# Designing a minibinder against a thioredoxin-like fold domain: residue-by-residue notes

The target is a thioredoxin-like fold domain-containing protein from Ignavibacteria, and the sequence here may be one domain of it. Many proteins with this fold carry a Cys-X-X-Cys motif, and this one has it at Cys11 to Cys14.

Target sequence: MTLTLFITDKCPACARVKKQVDDITKKSNDLNLQIENIKDYPQKNLLIVPALYIEDELYAYGDINEKRLLKRIKVKETETAIISKL

The binder is a 94-residue minibinder.

Starting design: GEIFIEVEVKDDEGEPKNFSFVFDDGKEEEDEKYIMAALKKLDKIEKLLKERLKKLGISVERIDKLVLKIKIPKKYAEKFNDIVQEVAREVNNS

In silico complex, binder last:
């Protein structure tokens, strides 16, 4: 399962969330973290950071609650396991 | 230059949630013409946001050359997001 976090430089909320998600993913063999900097995706549109995705699905913008995130990850893992058995 | 719209949303339990809207064109050079263009763009954004957010009782503060700060009640979060996206499209298309 891949978590993707979009961030930018000089963003305090990005730094906080990056640390939280990095700590969570390092404790799990089944989680992979991808860090993407929005400067690598130049566009003239408005972007919201930090933005956290679970697989290809947006989970949240801004500061996160670790307990809620872990519960959401567990639900997603259960859904994937059920689908693969069908 | 990056333009930041820093947003604080009051959660249902009164805990603030912070995030930023960012205009970033991928240019990292400290070229004066890019800084001046960003300043002009932020002036337009600030004016439009003040006009449209006044009806909601939401004030817009300029806290740095390229940074706006806005505090919003959670009940306006969706409408606020719509307004910011609309303003961004108008500024980018002008």
């Amino acid at each position: 399962m891949t978590l993707t976090l979009f961030i930018t430089d000089k963003c305090p909320a990005c730094a906080r969330v990056k640390k939280q998600v990095d700590d969570i993913t390092k404790k799990s063999n089944d989680l992979n973290l991808q860090i993407e900097n929005i400067k690598d995706y130049p566009q003239k549109n408005l972007l919201i950071v930090p933005a956290l995705y679970i697989e290809d699905e947006l989970y949240a913008y801004g500061d996160i609650n670790e307990k809620r995130l872990l519960k959401r990850i567990k639900v997603k893992e259960t859904e994937t396991a059920i689908i693969s058995k069908l | 230059g990056e333009i930041f719209i820093e947003v604080e949303v009051k959660d249902d339990e009164g805990e603030p949630k912070n995030f930023s809207f960012v205009f970033d064109d991928g240019k990292e050079e400290e070229d004066e013409k890019y800084i001046m263009a960003a300043l002009k763009k932020l002036d337009k954004i600030e004016k439009l946001l003040k006009e449209r957010l006044k009806k909601l009782g939401i004030s817009v503060e300029r806290i740095d050359k390229l940074v706006l700060k806005i505090k919003i009640p959670k009940k306006y979060a969706e409408k606020f997001n719509d307004i910011v996206q609309e303003v961004a499209r108008e500024v980018n298309n002008s």

In the starting model, the binder lays its second strand alongside a target strand. Backbone hydrogen bonds pair binder Asn18 with target Asp63, Ser20 with Val49, and Val22 with Leu47. Binder Phe19, Phe21 and Phe23 rest against target Leu46 and Ile48, while Val22 meets Ile38. The binder's second helix adds Val84 and Ala88 over Leu46, and its Asn92 side chain hydrogen-bonds to the backbone of Lys44. At the rim, binder Glu2 hydrogen-bonds to Thr8, the Lys17 side chain to the backbone of Tyr61, and Glu28 forms a salt bridge with Lys39.

All the structures and all the outcomes below are computed, read from a structure prediction model's confidence in the interface; nothing was measured. Each mutant is compared with the parent sequence, meaning the best design so far.

## 1. Glu2Gly/Pro16Ile

The Glu2Gly/Pro16Ile mutant is predicted to strengthen binding. Glu2, in a loop at the start of the binder, loses its hydrogen bond to target Thr8, and Gly2 puts nothing in its place. Residue 16, at the start of strand 2, has no steady target contact before or after. The contacts therefore don't explain the gain. One possibility is that isoleucine suits a strand better than proline, which has no backbone N-H to offer, but the two edits aren't separated. Both carry forward into the parent sequence.

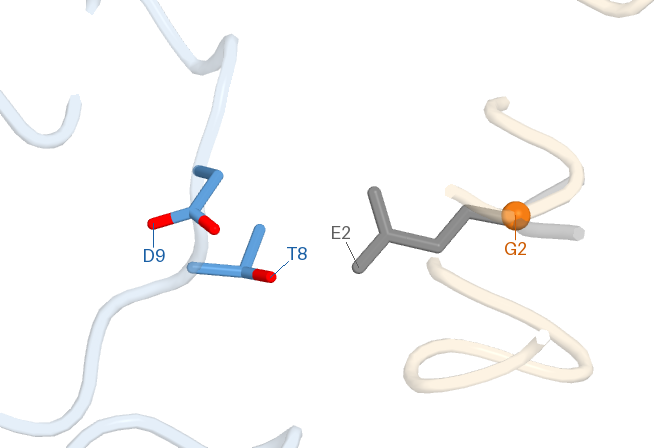
Close-up of Glu2Gly, with the old side chain in gray, the new one in orange and target residues Thr8 and Asp9 in blue. Throughout, dashed lines are the polar contacts of just the one model drawn; the text goes by what most predictions agree on, which may be fewer bonds.

## 2. Lys17Ser

With Lys17Ser, on strand 2, predicted binding is essentially unchanged. In the parent sequence Lys17 only grazes target Asp63. Ser17 is shorter, yet its side chain hydrogen-bonds to the backbone of Asp63. A plausible reading is an even trade: a small polar contact gained, a positive charge near an acid lost. The parent sequence stays as it was.

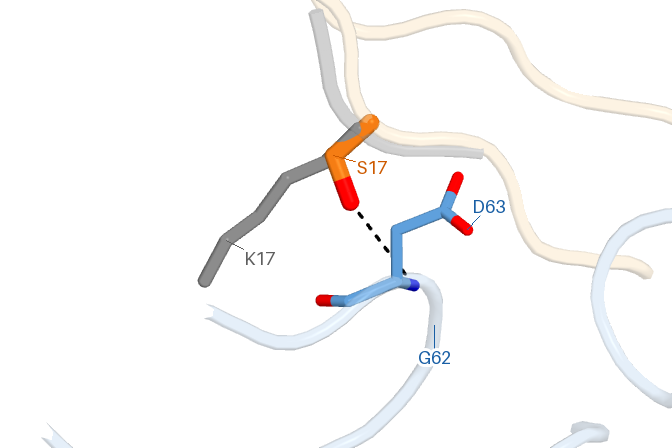
Close-up of Lys17Ser beside target residues Gly62 and Asp63.

## 3. Phe19Glu/Phe23Tyr

The Phe19Glu/Phe23Tyr mutant ranks far worse, and the model no longer places the binder with any confidence. In the parent sequence, both strand 2 phenylalanines cover greasy target residues: Phe19 sits against Ile48 and Phe23 against Leu46. Glutamate probably fits badly here, since a negative charge gains nothing from isoleucine. Tyr23 may contribute too; the pair can't be split. Neither edit is kept.

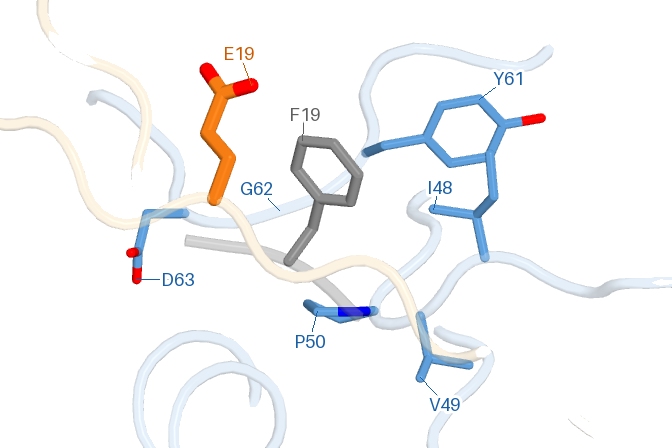
Close-up of Phe19Glu, the variant laid onto the earlier design's pose, with target residues Ile48, Val49, Pro50, Tyr61, Gly62 and Asp63.

## 4. Asp24Asn

Asp24Asn, in the loop just after strand 2, is predicted to be neutral. Asp24 has only a light contact with target Gln43, whereas the Asn24 side chain hydrogen-bonds to the backbone of Ile38. The new bond may simply be offset by the loss of a negative charge near a lysine-rich part of the target. The parent sequence is retained.

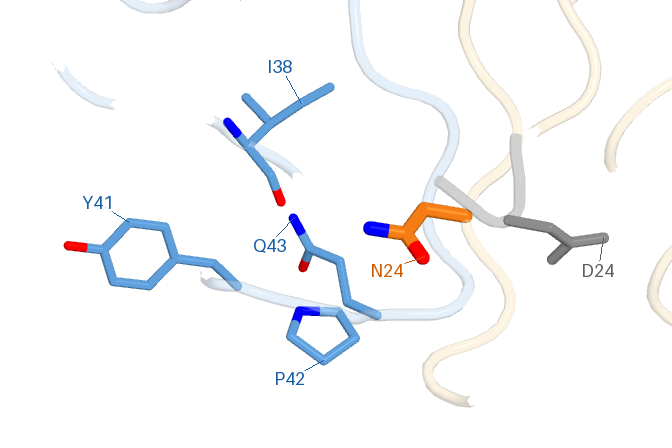
Close-up of Asp24Asn with target residues Ile38, Tyr41, Pro42 and Gln43.

## 5. Asn92Gln

For Asn92Gln, near the end of helix 2, predicted binding holds level. Asn92 lightly meets target Lys44 in the parent sequence. Gln92 rests more fully against that lysine, and its side chain hydrogen-bonds to the lysine's backbone. The extra reach of glutamine likely explains the added contact, but not why it brings no predicted benefit. The edit is not carried forward.

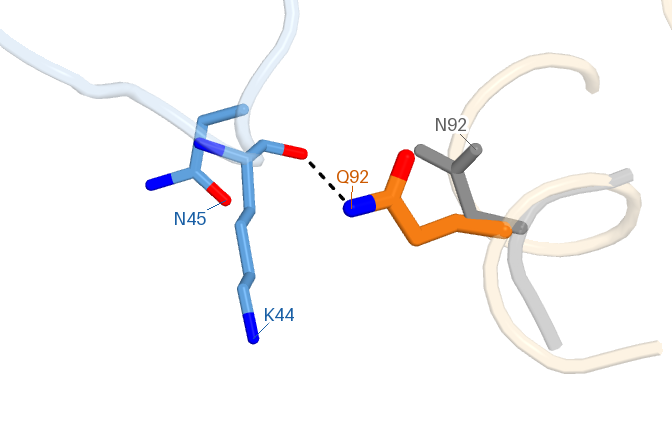
Close-up of Asn92Gln with target residues Lys44 and Asn45.

## 6. Gln85Glu

Gln85Glu, on helix 2, is predicted to weaken binding. The two side chains are nearly the same size, and each makes only slight contact with target Leu46. Neighbouring Val84 even picks up contact with Leu46. What changes is charge, so the likely cost is a negative group placed beside a leucine that can't pair with it. Gln85 stays.

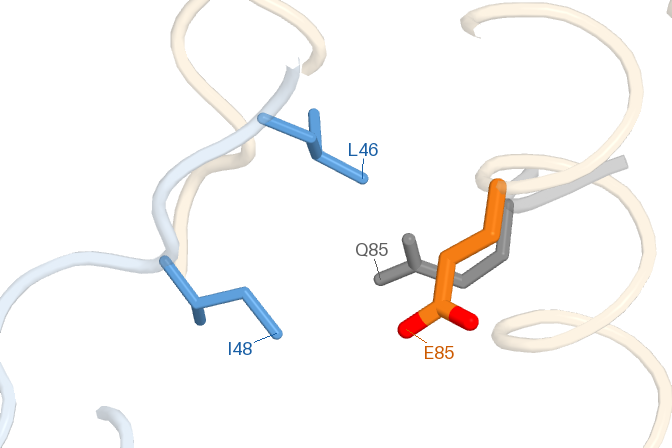
Close-up of Gln85Glu with target residues Leu46 and Ile48.

## 7. Glu15Asp/Lys17Ser

The Glu15Asp/Lys17Ser mutant ranks about the same as the parent sequence. Glu15 has a faint contact with target Arg68, which the shorter Asp15 loses. Ser17 again hydrogen-bonds through its side chain to the backbone of Asp63. Since the Glu15 contact is so slight in this parent, losing it probably matters little. Neither edit is adopted.

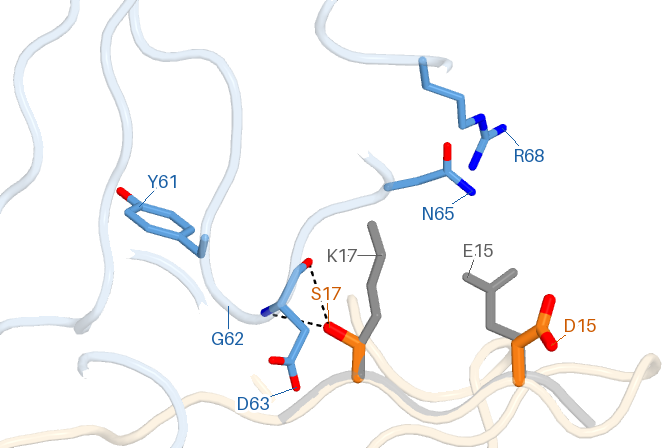
Close-up of Glu15Asp and Lys17Ser with target residues Tyr61, Gly62, Asp63, Asn65 and Arg68.

## 8. Asn92Trp

Asn92Trp, a much larger change at the end of helix 2, leaves predicted binding where it was. Trp92 lies only loosely near target Lys44 and Leu46, against Lys44 alone for Asn92. Elsewhere, binder Val22 gains contact with Val49 and Phe23 with Gln43. A big aromatic ring should help mainly when it is well covered, and this one seems not to be. The parent sequence is unchanged.

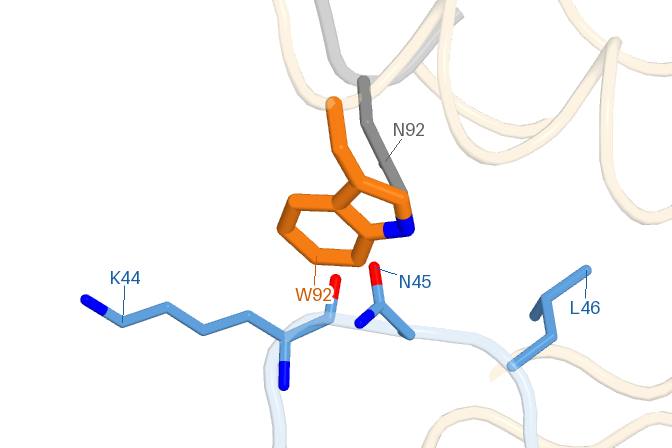
Close-up of Asn92Trp with target residues Lys44, Asn45 and Leu46.

## 9. Ser20Ile

Ser20Ile, in the middle of strand 2, is predicted to strengthen binding by a large margin. Ser20 contributes only its backbone pairing with target Val49. Ile20 keeps that pairing and adds a side chain that nestles against Cys11 and Val49. The likely reason is greasy surface meeting greasy surface where serine offered little. The model also gains salt bridges from binder Asp11 and Glu13 to Arg68, and a hydrogen bond from Glu15 to Asn65, while a hydrogen bond between Asn18 and Asp63 goes. Ile20 joins the parent sequence.

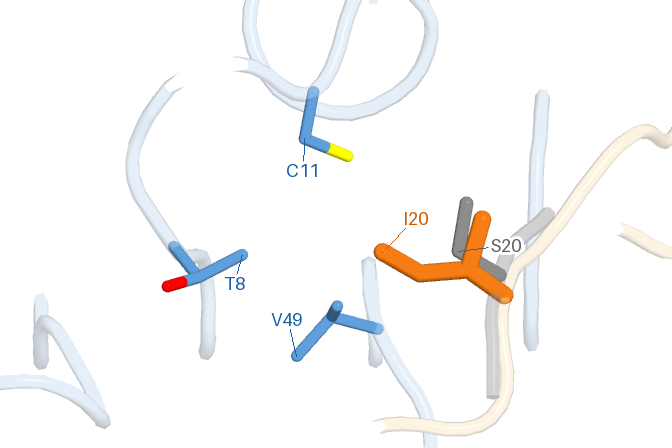
Close-up of Ser20Ile with target residues Thr8, Cys11 and Val49.

## 10. Ile45Phe/Ala88Val

The Ile45Phe/Ala88Val mutant, which enlarges one residue on each helix, is predicted to be strongly deleterious. Locally nothing looks lost: Phe45 still meets target Leu46, as Ile45 did, and Val88 touches Leu46 as well as the Ile48 that Ala88 already met. Farther away, Phe4 lets go of Thr8 and Lys10, and Asp11 loses its salt bridge with Arg68. Perhaps the added bulk crowds the helices and disturbs the fit, but neither edit can be blamed alone. Both are dropped.

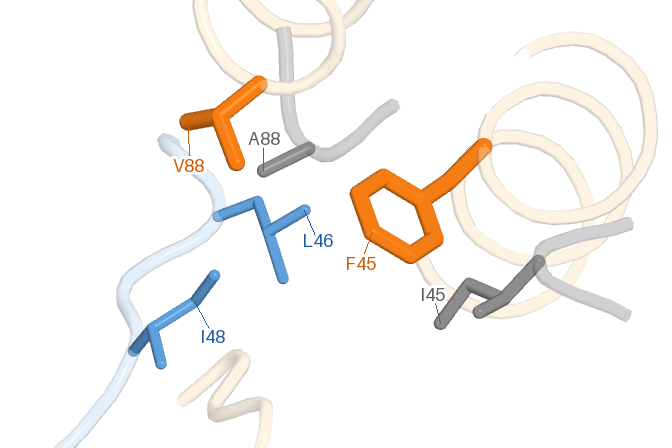
Close-up of Ile45Phe and Ala88Val with target residues Leu46 and Ile48.

## 11. Phe19Tyr/Gln85Asn

Phe19Tyr/Gln85Asn ranks far worse than the parent sequence. Tyr19 remains against target Ile48 and also meets Tyr61 and Gly62. The visible loss is on helix 2, where Gln85 hydrogen-bonds to Tyr61 and lies against it; Asn85 merely brushes Leu46. Asparagine's shorter side chain may explain that lost reach, though the share owed to each edit is unknown. Contacts from Phe4 to Lys10, Asp11 to Arg68 and Glu15 to Asn65 also vanish. The parent sequence stands.

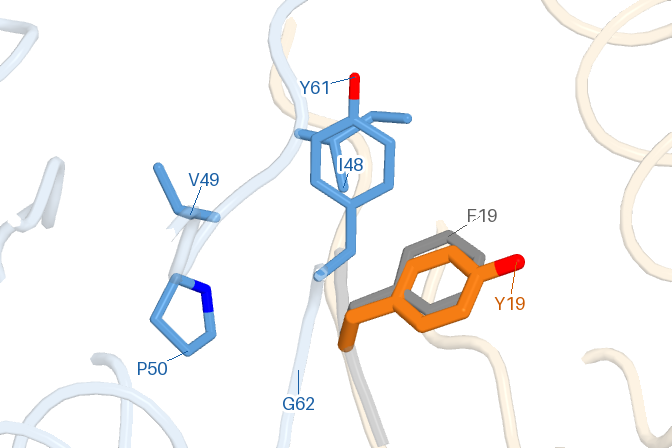
Close-up of Phe19Tyr with target residues Ile48, Val49, Pro50, Tyr61 and Gly62.

## 12. Asp25Val

With Asp25Val, in the loop after strand 2, predicted binding is reduced. Asp25 sits against target Lys44. Val25 instead touches Ile38, Lys39 and Pro42 and pairs its backbone with Gln43, so it has more neighbours, not fewer. The binder also shifts, gaining contact between Phe23 and Leu46 but losing Phe4 to Lys10 and both salt bridges to Arg68. A likely cost is the missing negative charge next to the target's lysines. Asp25 is kept.

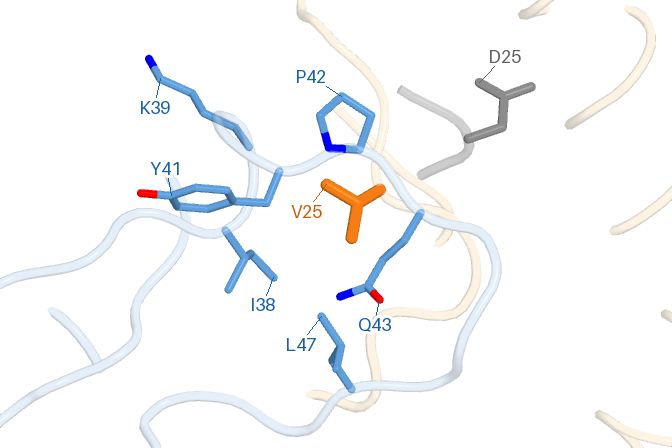
Close-up of Asp25Val, the old binder laid onto the new pose, with target residues Ile38, Lys39, Tyr41, Pro42, Gln43 and Leu47.

## 13. Val22Gln

Val22Gln, on strand 2, is predicted to be highly deleterious, and the model loses its confident placement of the binder. In the parent sequence Val22 presses against target Ile38 while its backbone pairs with Leu47. Glutamine could in principle keep the backbone pairing, so the likelier problem is a polar amide where a greasy side chain was wanted. Val22 remains.

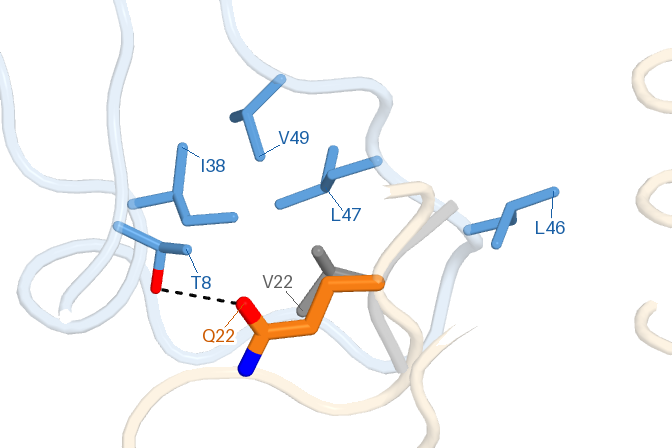
Close-up of Val22Gln with target residues Thr8, Ile38, Leu46, Leu47 and Val49.

## 14. Glu15Ile

Glu15Ile, near the start of strand 2, is predicted to weaken binding greatly. In this parent sequence Glu15 is well engaged, with a hydrogen bond to target Asn65 and a salt bridge to Arg68. Ile15 has no steady target contact, presumably because it has no charge or polar group to offer these partners. Ile16 also leaves Asp63, and Gln85 loses its hydrogen bond to Tyr61, while Phe23 gains contact with Leu46. The edit is rejected.

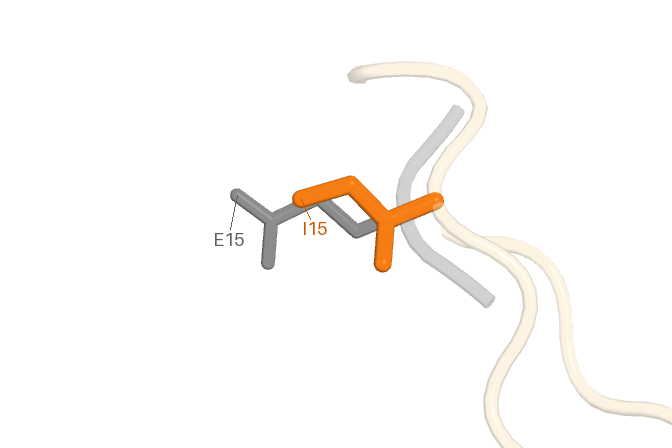
Close-up of Glu15Ile, the old binder laid onto the new pose, with no target residue close enough to be drawn.

## 15. Phe21Tyr

Phe21Tyr, at the centre of strand 2, ranks worse. Both rings lie against target Leu46 and Ile48, so the direct contacts hardly differ. The addition is a hydroxyl, which probably sits uneasily among greasy neighbours. The binder shifts as well: Lys17 gains contacts with Tyr61, Gly62 and Asp63, while Phe4 leaves Lys10 and the salt bridges from Asp11 and Glu13 to Arg68 disappear. Phe21 stays in the parent sequence.

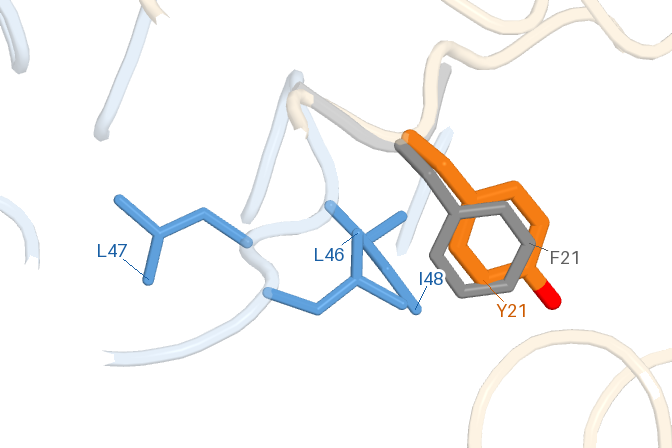
Close-up of Phe21Tyr with target residues Leu46, Leu47 and Ile48.

## 16. Ala77Glu

Ala77Glu, on helix 2, is predicted to be beneficial. Ala77 has no steady target contact, while Glu77 hydrogen-bonds to target Tyr61 and lies against it. A longer, polar side chain plausibly reaches a partner that alanine can't. The binder shifts here too: Lys17 meets Gly62 and Asp63, and Phe23 meets Leu46, but Phe4 leaves Lys10 and both salt bridges to Arg68 go. Those losses evidently don't rule out a better prediction. Glu77 is carried forward.

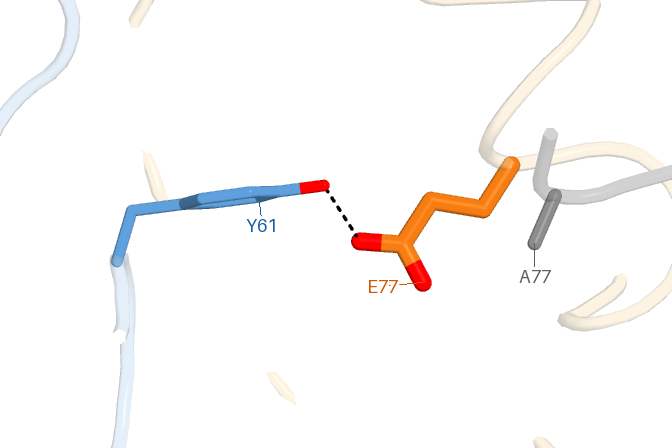
Close-up of Ala77Glu, the old binder laid onto the new pose, with target residue Tyr61.

## The final design

The best design overall combines Glu2Gly, Pro16Ile, Ser20Ile and Ala77Glu, and it ranks far better than the starting design.

Final design: GGIFIEVEVKDDEGEIKNFIFVFDDGKEEEDEKYIMAALKKLDKIEKLLKERLKKLGISVERIDKLVLKIKIPKKYEEKFNDIVQEVAREVNNS

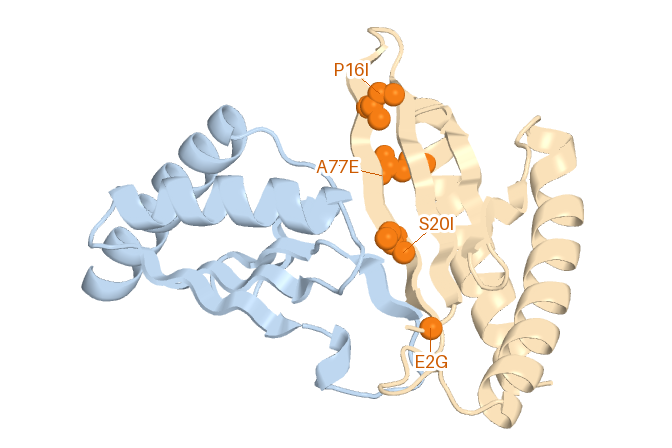
The whole final complex, with the target in pale blue, the binder in pale orange and the side chains that differ from the start as orange spheres.

## What this target wants from a binder

The predictions favor a strand that pairs with the target's Leu47 and Val49 and carries greasy side chains. Position 20 gains most clearly from isoleucine, against Cys11 and Val49. Position 22 needs something like valine against Ile38; glutamine fails there. Positions 19, 21 and 23 favor phenylalanine over Leu46 and Ile48. Tyrosine at 21 is worse on its own, while the evidence at 19 and 23 comes only from paired edits.

On helix 2, the aim is polar reach toward Tyr61. Glutamate suits position 77, and position 85 favors an uncharged glutamine: glutamate is worse there, and asparagine did badly in a pair. Enlarging positions 45 and 88 together is best avoided, though which one does the harm is unresolved.

Around the edge, charge matters. The predictions favor an acid at 25, near the lysines, and at 15, near Arg68 and Asn65, where isoleucine does badly; aspartate at 15 was tolerated, but only in an earlier parent sequence where that contact was faint. Positions 17, 24 and 92 tolerated every edit tried, so they are poor places to look for large predicted gains. The benefit at positions 2 and 16 remains shared between them.